Biochemist: The target is the archaeal transcription factor Pcc1: MAQVTISIEFSTEPDKASSLLNSLKPETDSIKSKRSKASIEKRGGEVSVKLEADDITAARAAANTVIRLLNVSMATMEVLENV

The starting nanobody, numbered sequentially along its chain, is: QVQLVESGGGLVQAGDSLRLSCAASGRALNAKAMAWFRQAPGKEREFVAAIFWISGRTYYADSVRGRFTISKDNAKNTVNLRMNSLKSEDTAIYYCAAGRFLVRIGNHYGLVDAYWGQGTQVTVSS

Modelled complex:
Amino acid sequence: MAQVTISIEFSTEPDKASSLLNSLKPETDSIKSKRSKASIEKRGGEVSVKLEADDITAARAAANTVIRLLNVSMATMEVLENV
Amino acid sequence: QVQLVESGGGLVQAGDSLRLSCAASGRALNAKAMAWFRQAPGKEREFVAAIFWISGRTYYADSVRGRFTISKDNAKNTVNLRMNSLKSEDTAIYYCAAGRFLVRIGNHYGLVDAYWGQGTQVTVSS
Repeated sequence: MAQVTISIEFSTEPDKASSLLNSLKPETDSIKSKRSKASIEKRGGEVSVKLEADDITAARAAANTVIRLLNVSMATMEVLENV
Repeated sequence: QVQLVESGGGLVQAGDSLRLSCAASGRALNAKAMAWFRQAPGKEREFVAAIFWISGRTYYADSVRGRFTISKDNAKNTVNLRMNSLKSEDTAIYYCAAGRFLVRIGNHYGLVDAYWGQGTQVTVSS
């Protein structure tokens, strides 16, 4: 069985990292399928999303989904900070 | 517009040290991470090192770990690559990049939504 592991890493302020993890964890948990799964965790302001997939096609699809979710969540937080 | 400007490349001998700098401006200032990549003739561009602006956390390719050091100056919006114990295998065009997320697959790294500089040549003679 071939397994592909992808790590998506970024750093932000610790309170923002907590907010991101809380908003994203249900979404990353929903990625669980026959072909892939994802987990998100943080250490202070360091956020890491780990993806495991059966092959590179599944891994790429899951990674694109996570990157899109991260971009949306970060943009939303930036707007709310200006309120 | 030029948003990333590399400097510090040149010709050196094996065993020498060299320091590259990259100045960020414009939209590149929105990036969360800065990185160096390099491309030798006939080879694919490869990751060298990365640093996150907020935390200062660093990542290195195995081929340069212990020899190269990435560092940042937040006030000047610059990132530096100090290259020690240079080898002929380090000969390449070195590109500065700025992005949001660092993606790792095995030993390969990439930046998401990256801006790229024009590159600076480093040549290491035997």

Structural biologist: Nothing here is measured at the bench; both the structures and the effects of mutations are predictions.

Biochemist: What does R57K do?

Structural biologist: Arg57, in the binder's CDR2, rests against the target's Glu46. The mutation is predicted to be harmless, with no gain, so the parent sequence stays. Lysine forms salt bridges with target Glu9 and Glu46 but also approaches target Arg43, and that repulsion may offset the attraction.

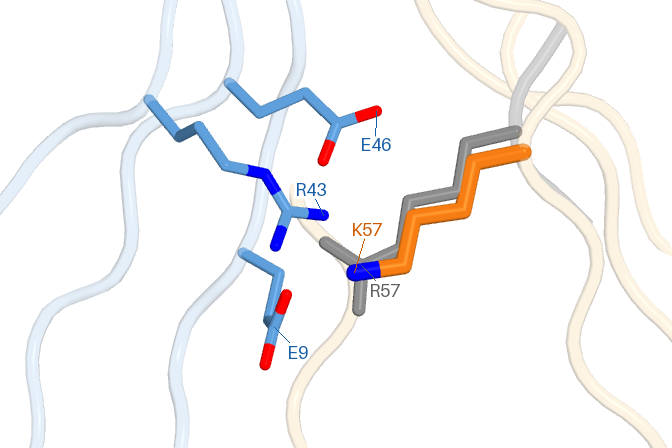
R57K near Glu9, Arg43 and Glu46, with the old side chain gray, the new one orange and target residues blue. In every panel, a dashed line is a polar contact in that particular model; the text follows the consensus of the predictions, so the two can differ.

Biochemist: And V103I, in CDR3?

Structural biologist: Val103 lies against Ile8 on a target strand. The calculation is indifferent to this variant, and it is not kept. Isoleucine reaches target Ile6 too, but that extra hydrophobic contact apparently adds little.

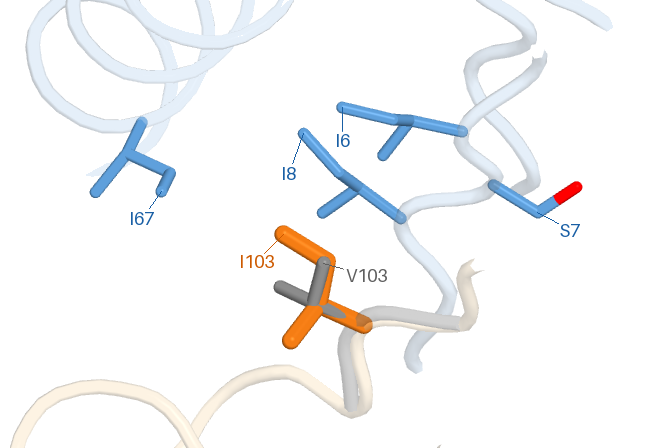
V103I with target Ile6, Ser7, Ile8 and Ile67.

Biochemist: What about F101L?

Structural biologist: CDR3's Phe101 sits between the target's strand residues Ile8 and Phe10 and its helix residues Ile67, Leu70, Asn71 and Met74. The variant is a poorer predicted binder and is dropped. Leucine retains the hydrophobic neighbors but no longer reaches Asn71, and binder Arg100 loses its hydrogen bond to that residue. A looser hold on the helix may be the cost.

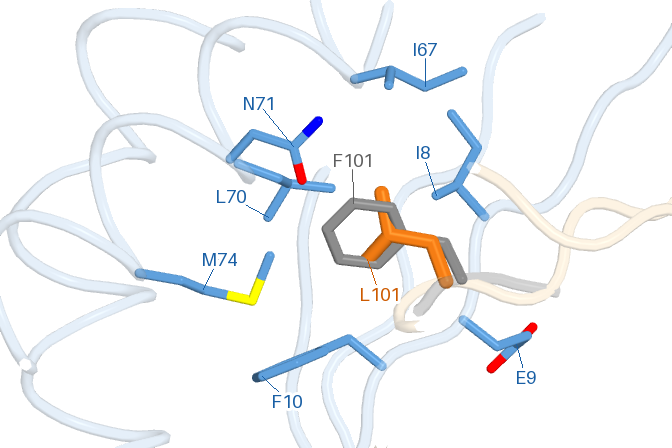
F101L among target Ile8, Phe10, Ile67, Leu70, Asn71 and Met74.

Biochemist: How does F101L+L102K fare?

Structural biologist: Besides replacing the same ring, it changes Leu102, whose backbone hydrogen-bonds to that of target Glu9. The pair is strongly disfavored by the calculation and discarded. No reliable binding arrangement emerges, so contacts cannot explain why it falls further than F101L alone.

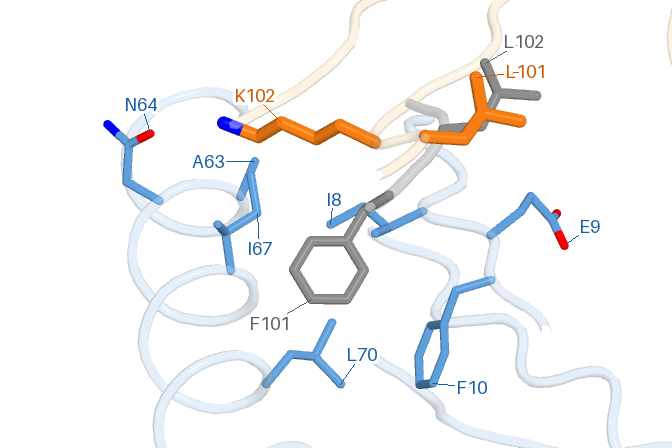
F101L+L102K overlaid on the parent's pose, near target Ile8, Glu9, Phe10, Ile67 and Leu70.

Biochemist: What happens with S55F+R57F+L102T+V112L?

Structural biologist: In the parent sequence, Ser55 hydrogen-bonds to target Ser11, Arg57 meets Glu46, Leu102 pairs with Glu9, and Val112 touches Ile67. This combination is predicted to weaken binding greatly and is set aside. The model cannot place it with confidence. Phenyl rings may suit the polar surface beside CDR2 poorly, but no single mutation can be blamed.

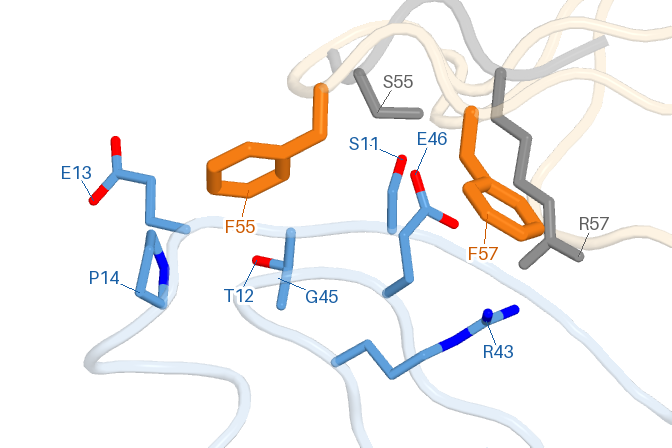
The S55F and R57F mutations near target Ser11, Thr12, Arg43 and Glu46.

Biochemist: And F52L?

Structural biologist: Phe52 in CDR2 covers the target's Glu9, Phe10 and Ser11. Leucine is predicted to strengthen binding, and this variant becomes the parent sequence. It keeps Phe10 and Ser11 but leaves Glu9. Binder Ile54 and Ser55 now hydrogen-bond to Ser11 through their backbones, replacing the bond from Ser55's side chain. The smaller residue probably lets the loop settle against the end of the strand.

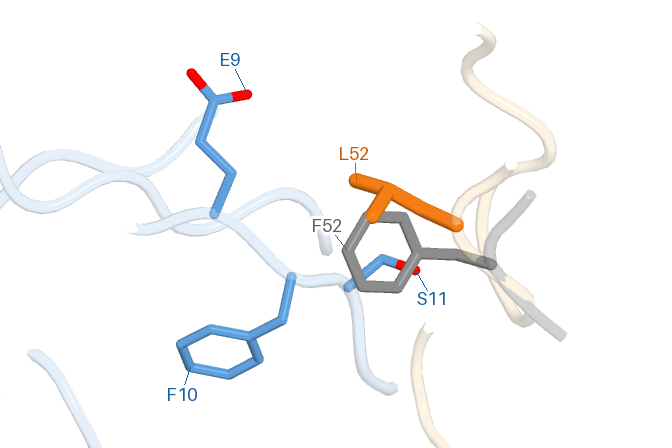
F52L beside target Glu9, Phe10 and Ser11.

Biochemist: What comes of L52R+S55G+Y59W+R100T?

Structural biologist: Leu52 touches target Phe10 and Ser11. The rest make hydrogen bonds to the target: Ser55 with Ser11 and Glu46, Tyr59 with Glu9, and Arg100 with Asn71. The variant is a much poorer predicted binder, so the parent sequence stands. There is no trustworthy pose to inspect, though disturbing so many polar contacts while putting a charge beside Phe10 is a plausible cause.

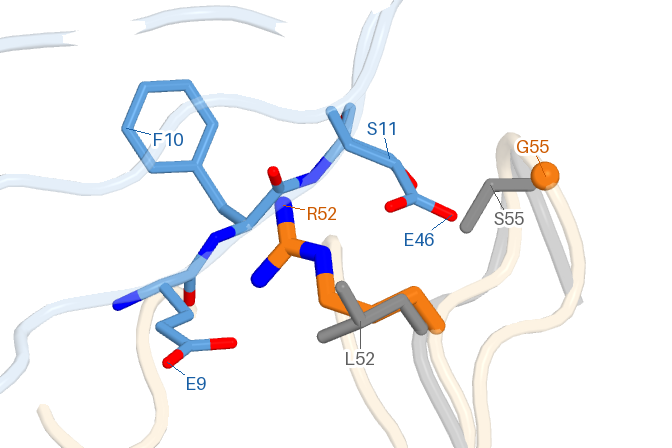
L52R and S55G overlaid on the parent's pose, with target Glu9, Phe10, Ser11 and Glu46.

Biochemist: What does S55N do?

Structural biologist: Ser55 bonds to target Ser11 through its backbone and also hydrogen-bonds to Glu46. The mutation is predicted to be harmful and is not adopted. Asparagine preserves both bonds and adds packing against Ser11, so the contacts offer no clear explanation.

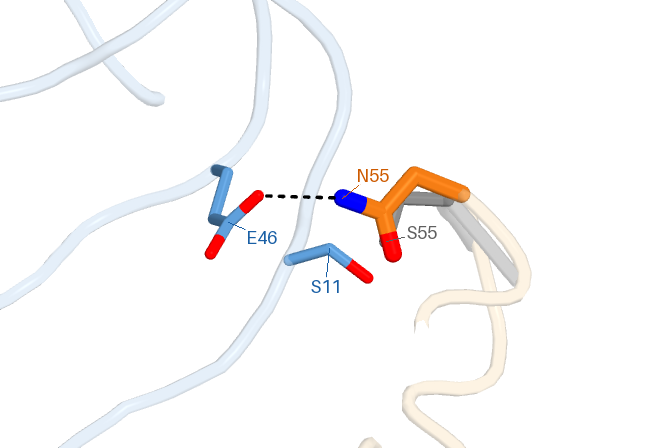
S55N with target Ser11 and Glu46.

Biochemist: How about W53Y+Y59R+F101E+I105M?

Structural biologist: Trp53 only grazes target Ser11, Tyr59 hydrogen-bonds to Glu9, Phe101 spans strand and helix, and Ile105 touches Ile6. Together the mutations are predicted to be harmless but no improvement, and the parent sequence is unchanged. Tyr53 remains peripheral, Arg59 forms a salt bridge with Glu9, and Met105 extends to target Val4 and Ile56. Glu101 keeps only Ile8, Phe10 and Leu70. Gains elsewhere may balance that loss, so the ring is not indispensable, but glutamate alone might not be tolerated.

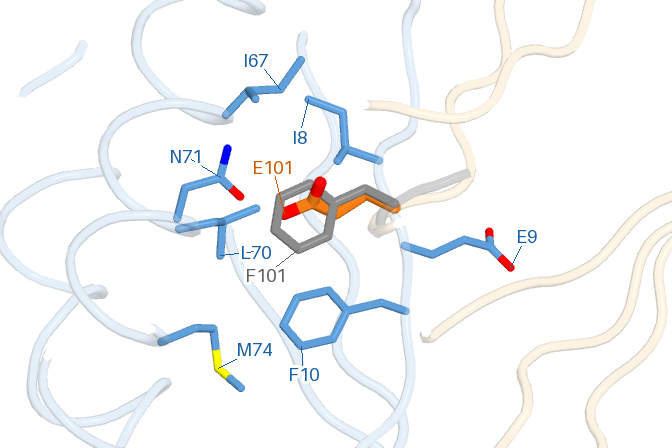
F101E among target Ile8, Phe10, Ile67, Leu70, Asn71 and Met74.

Biochemist: What does the calculation make of K32W+I54Y?

Structural biologist: Lys32 in CDR1 touches target Met74, while Ile54 lies against Ser11 and Thr12. The pair is favored by the calculation and becomes the parent sequence. Trp32 contacts Met74 plus target Phe10, Thr12, Lys16 and Leu20. Tyr54 keeps the backbone bond to Ser11 and stretches along the target's loop to Glu13 and Pro14. Binder Arg100 trades its Asn71 bond for a salt bridge with Glu78, and the Ser55 bond to Glu46 lapses. Broader coverage by the rings probably outweighs the losses, though their shares cannot be separated.

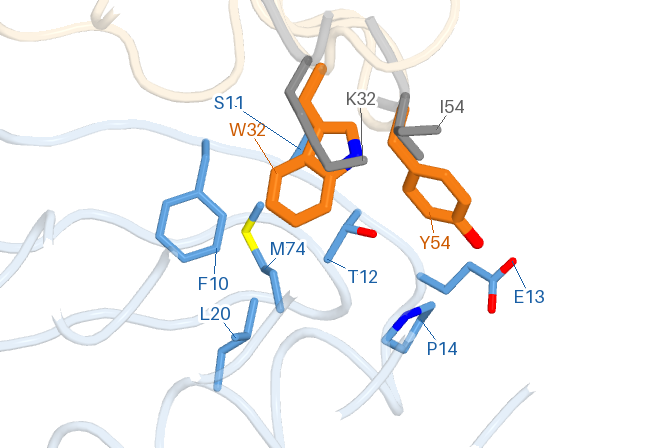
K32W+I54Y with target Phe10, Ser11, Thr12, Glu13, Pro14, Leu20 and Met74.

Biochemist: And W32R+V103I+I105V+G106N?

Structural biologist: Trp32 has the broad footprint around target Phe10 and Met74. In CDR3, Val103 now only brushes its neighbors, including Ile6 and Ile8; Ile105 touches Ile6, and Gly106 hardly meets Thr5. This variant is a better predicted binder and takes over as the parent sequence. Arg32 keeps just Phe10 and Met74, Ile103 packs against Ile6 and Ile8, and Val105 holds Ile6. Asn106 hydrogen-bonds to Thr5 through both backbone and side chain. Extending the pairing along the target's strand is an attractive explanation, but no variant isolates it.

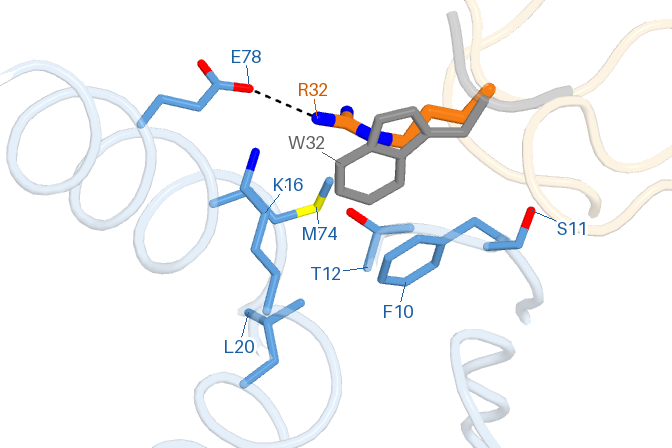
W32R near target Phe10, Thr12, Lys16, Leu20, Met74 and Glu78.

Biochemist: What about R100N?

Structural biologist: In the current parent sequence, Arg100 again hydrogen-bonds to Asn71 on the target's helix. Asparagine is predicted to be helpful and is carried forward. It makes the same bond, while binder Phe101 loses touch with Met74. No added contact explains the gain; perhaps a shorter side chain gives up less flexibility to reach the same partner.

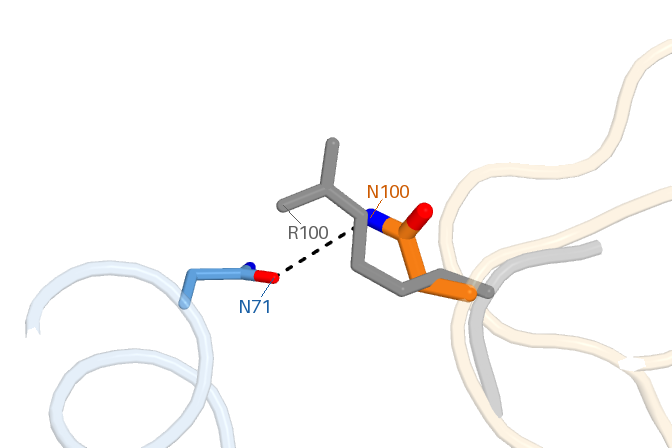
R100N beside target Asn71.

Biochemist: How does Y54A+N100I+F101Q+L102I turn out?

Structural biologist: Tyr54 runs along the target from Ser11 to Pro14, Asn100 bonds to Asn71, Phe101 contacts Ile8, Phe10, Leu70 and Asn71, and Leu102 pairs with Glu9. The calculation disfavors the set, and it is dropped. Ala54 cannot reach Glu13 or Pro14, Ile100 loses the hydrogen bond, and Gln101 bonds to Asn71 but leaves Leu70. Ile102 keeps the backbone pairing. Lost packing may dominate, despite new salt bridges from binder Arg32 to Glu78 and Arg57 to Glu9.

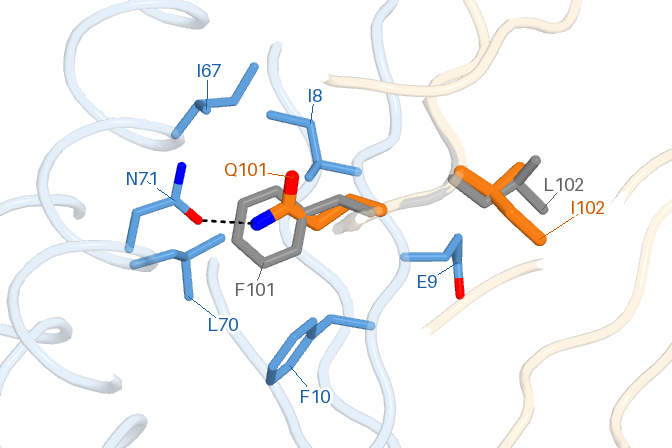
F101Q and L102I with target Ile8, Glu9, Phe10, Leu70 and Asn71.

Biochemist: And R104H?

Structural biologist: Arg104 pairs backbone to backbone with target Ser7. Histidine is predicted to weaken binding, so arginine stays. The pairing survives, and histidine even adds packing on Ser7 and a hydrogen bond to Glu9. Those contacts do not account for the decline.

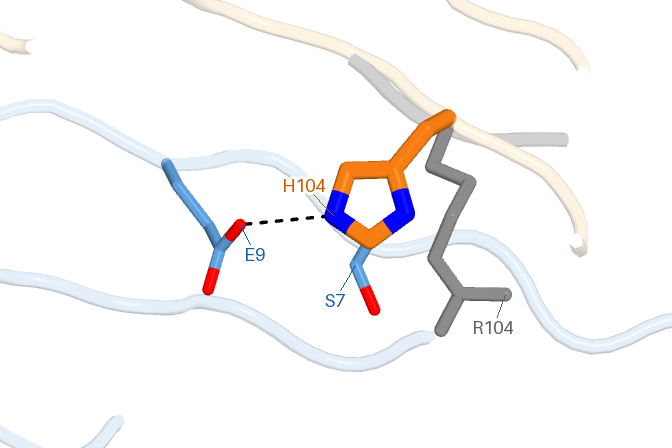
R104H with target Ser7 and Glu9.

Biochemist: What does L102R do?

Structural biologist: Leu102 holds target Glu9 through its backbone. Predicted binding is essentially unchanged, and the parent sequence is retained. Arginine keeps that bond and adds a salt bridge to Glu9, while binder Arg104 gains hydrogen bonds to Thr5 and Ser7. Such bonds may do little more than replace those made with water.

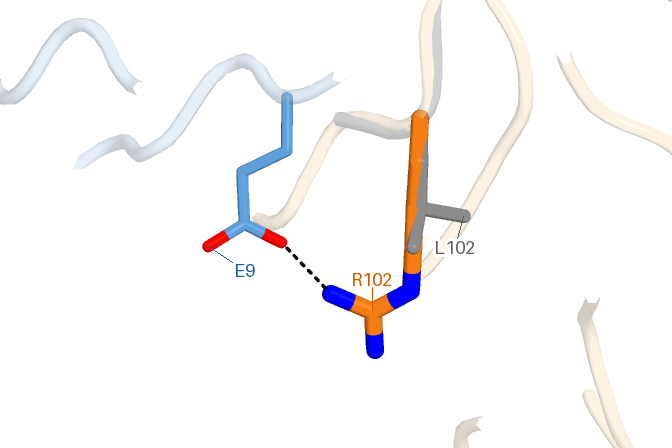
L102R beside target Glu9.

Biochemist: How about R32L+G99A+R104K+V105D?

Structural biologist: Arg32 touches target Phe10 and Met74, Gly99 has no stable partner, Arg104 pairs with Ser7, and Val105 rests on Ile6. The combination is predicted to be harmful and is not kept. Leu32 and Lys104 preserve their contacts, and Ala99 still has none. Asp105, however, nearly leaves the surface, binder Ile103 shifts from Ile6 to Ile67, and Asn106 loses its backbone pairing with Thr5. A charge beside hydrophobic Ile6 may loosen this end of CDR3, although it is not tested alone.

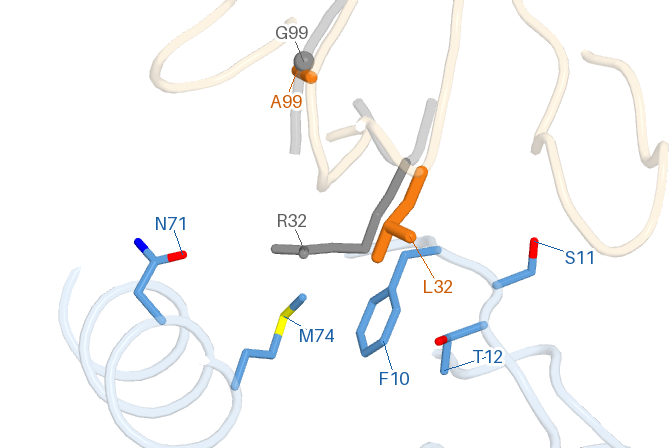
R32L and G99A with target Phe10, Ser11, Thr12, Asn71 and Met74.

Biochemist: And S55N+R57K+I103V+R104S?

Structural biologist: Ser55 bonds to target Ser11 and Glu46, Arg57 forms a salt bridge with Glu46, Ile103 covers Ile6 and Ile8, and Arg104 pairs with Ser7. The result is a poorer predicted binder, leaving the parent sequence in place. Lys57 and Ser104 maintain their interactions, but Asn55 gives up Glu46 for closer contact with Ser11, and Val103 loses Ile6. Asn55 is a suspect because it is disfavored alone too, but the others may contribute.

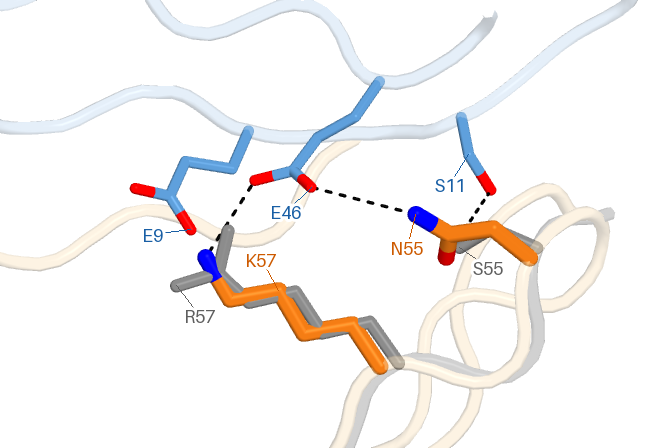
S55N and R57K near target Glu9, Ser11 and Glu46.

Biochemist: Which design is best overall?

Structural biologist: The one carrying K32R+F52L+I54Y+R100N+V103I+I105V+G106N. It is a far better predicted binder than the start, with a confidently modelled interface: QVQLVESGGGLVQAGDSLRLSCAASGRALNARAMAWFRQAPGKEREFVAAILWYSGRTYYADSVRGRFTISKDNAKNTVNLRMNSLKSEDTAIYYCAAGNFLIRVNNHYGLVDAYWGQGTQVTVSS

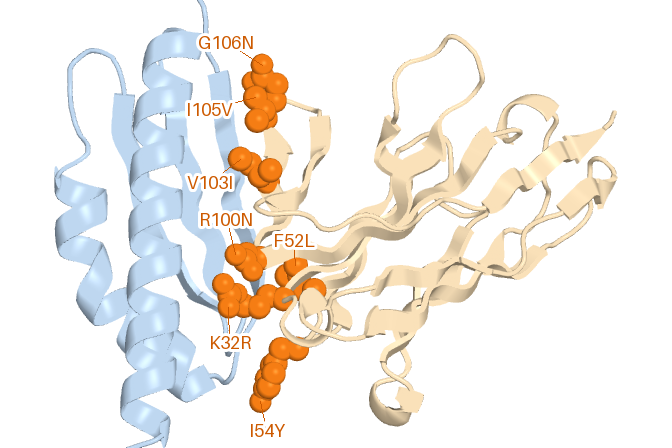
The final complex, with the target pale blue, the binder pale orange and side chains that differ from the start as orange spheres.

Biochemist: So what does this target want from a binder?

Structural biologist: The predictions favor a CDR3 that pairs with the target's strand, using the backbones of binder positions 102, 104 and 106 against Glu9, Ser7 and Thr5. Between them, hydrophobic side chains at 101, 103 and 105 cover target Ile6, Ile8, Phe10 and Leu70, with phenylalanine preferred to leucine at 101. On the helix, binder Asn100 and Asp113 hydrogen-bond to Asn71, Val112 touches Ile67, and Arg32 lies against Met74.

In CDR2 they favor leucine over phenylalanine at 52 and a small serine at 55, near target Ser11. The best design also has Tyr54 reaching Pro14, Arg57 facing Glu46 and Tyr59 bonding to Glu9. Of all the gains, only F52L and R100N are isolated.

They argue against asparagine at 55 and histidine at 104 and, less certainly, against aspartate at 105 or replacing several polar contacts at once. Extra salt bridges to the target's Glu9 bring no clear predicted benefit.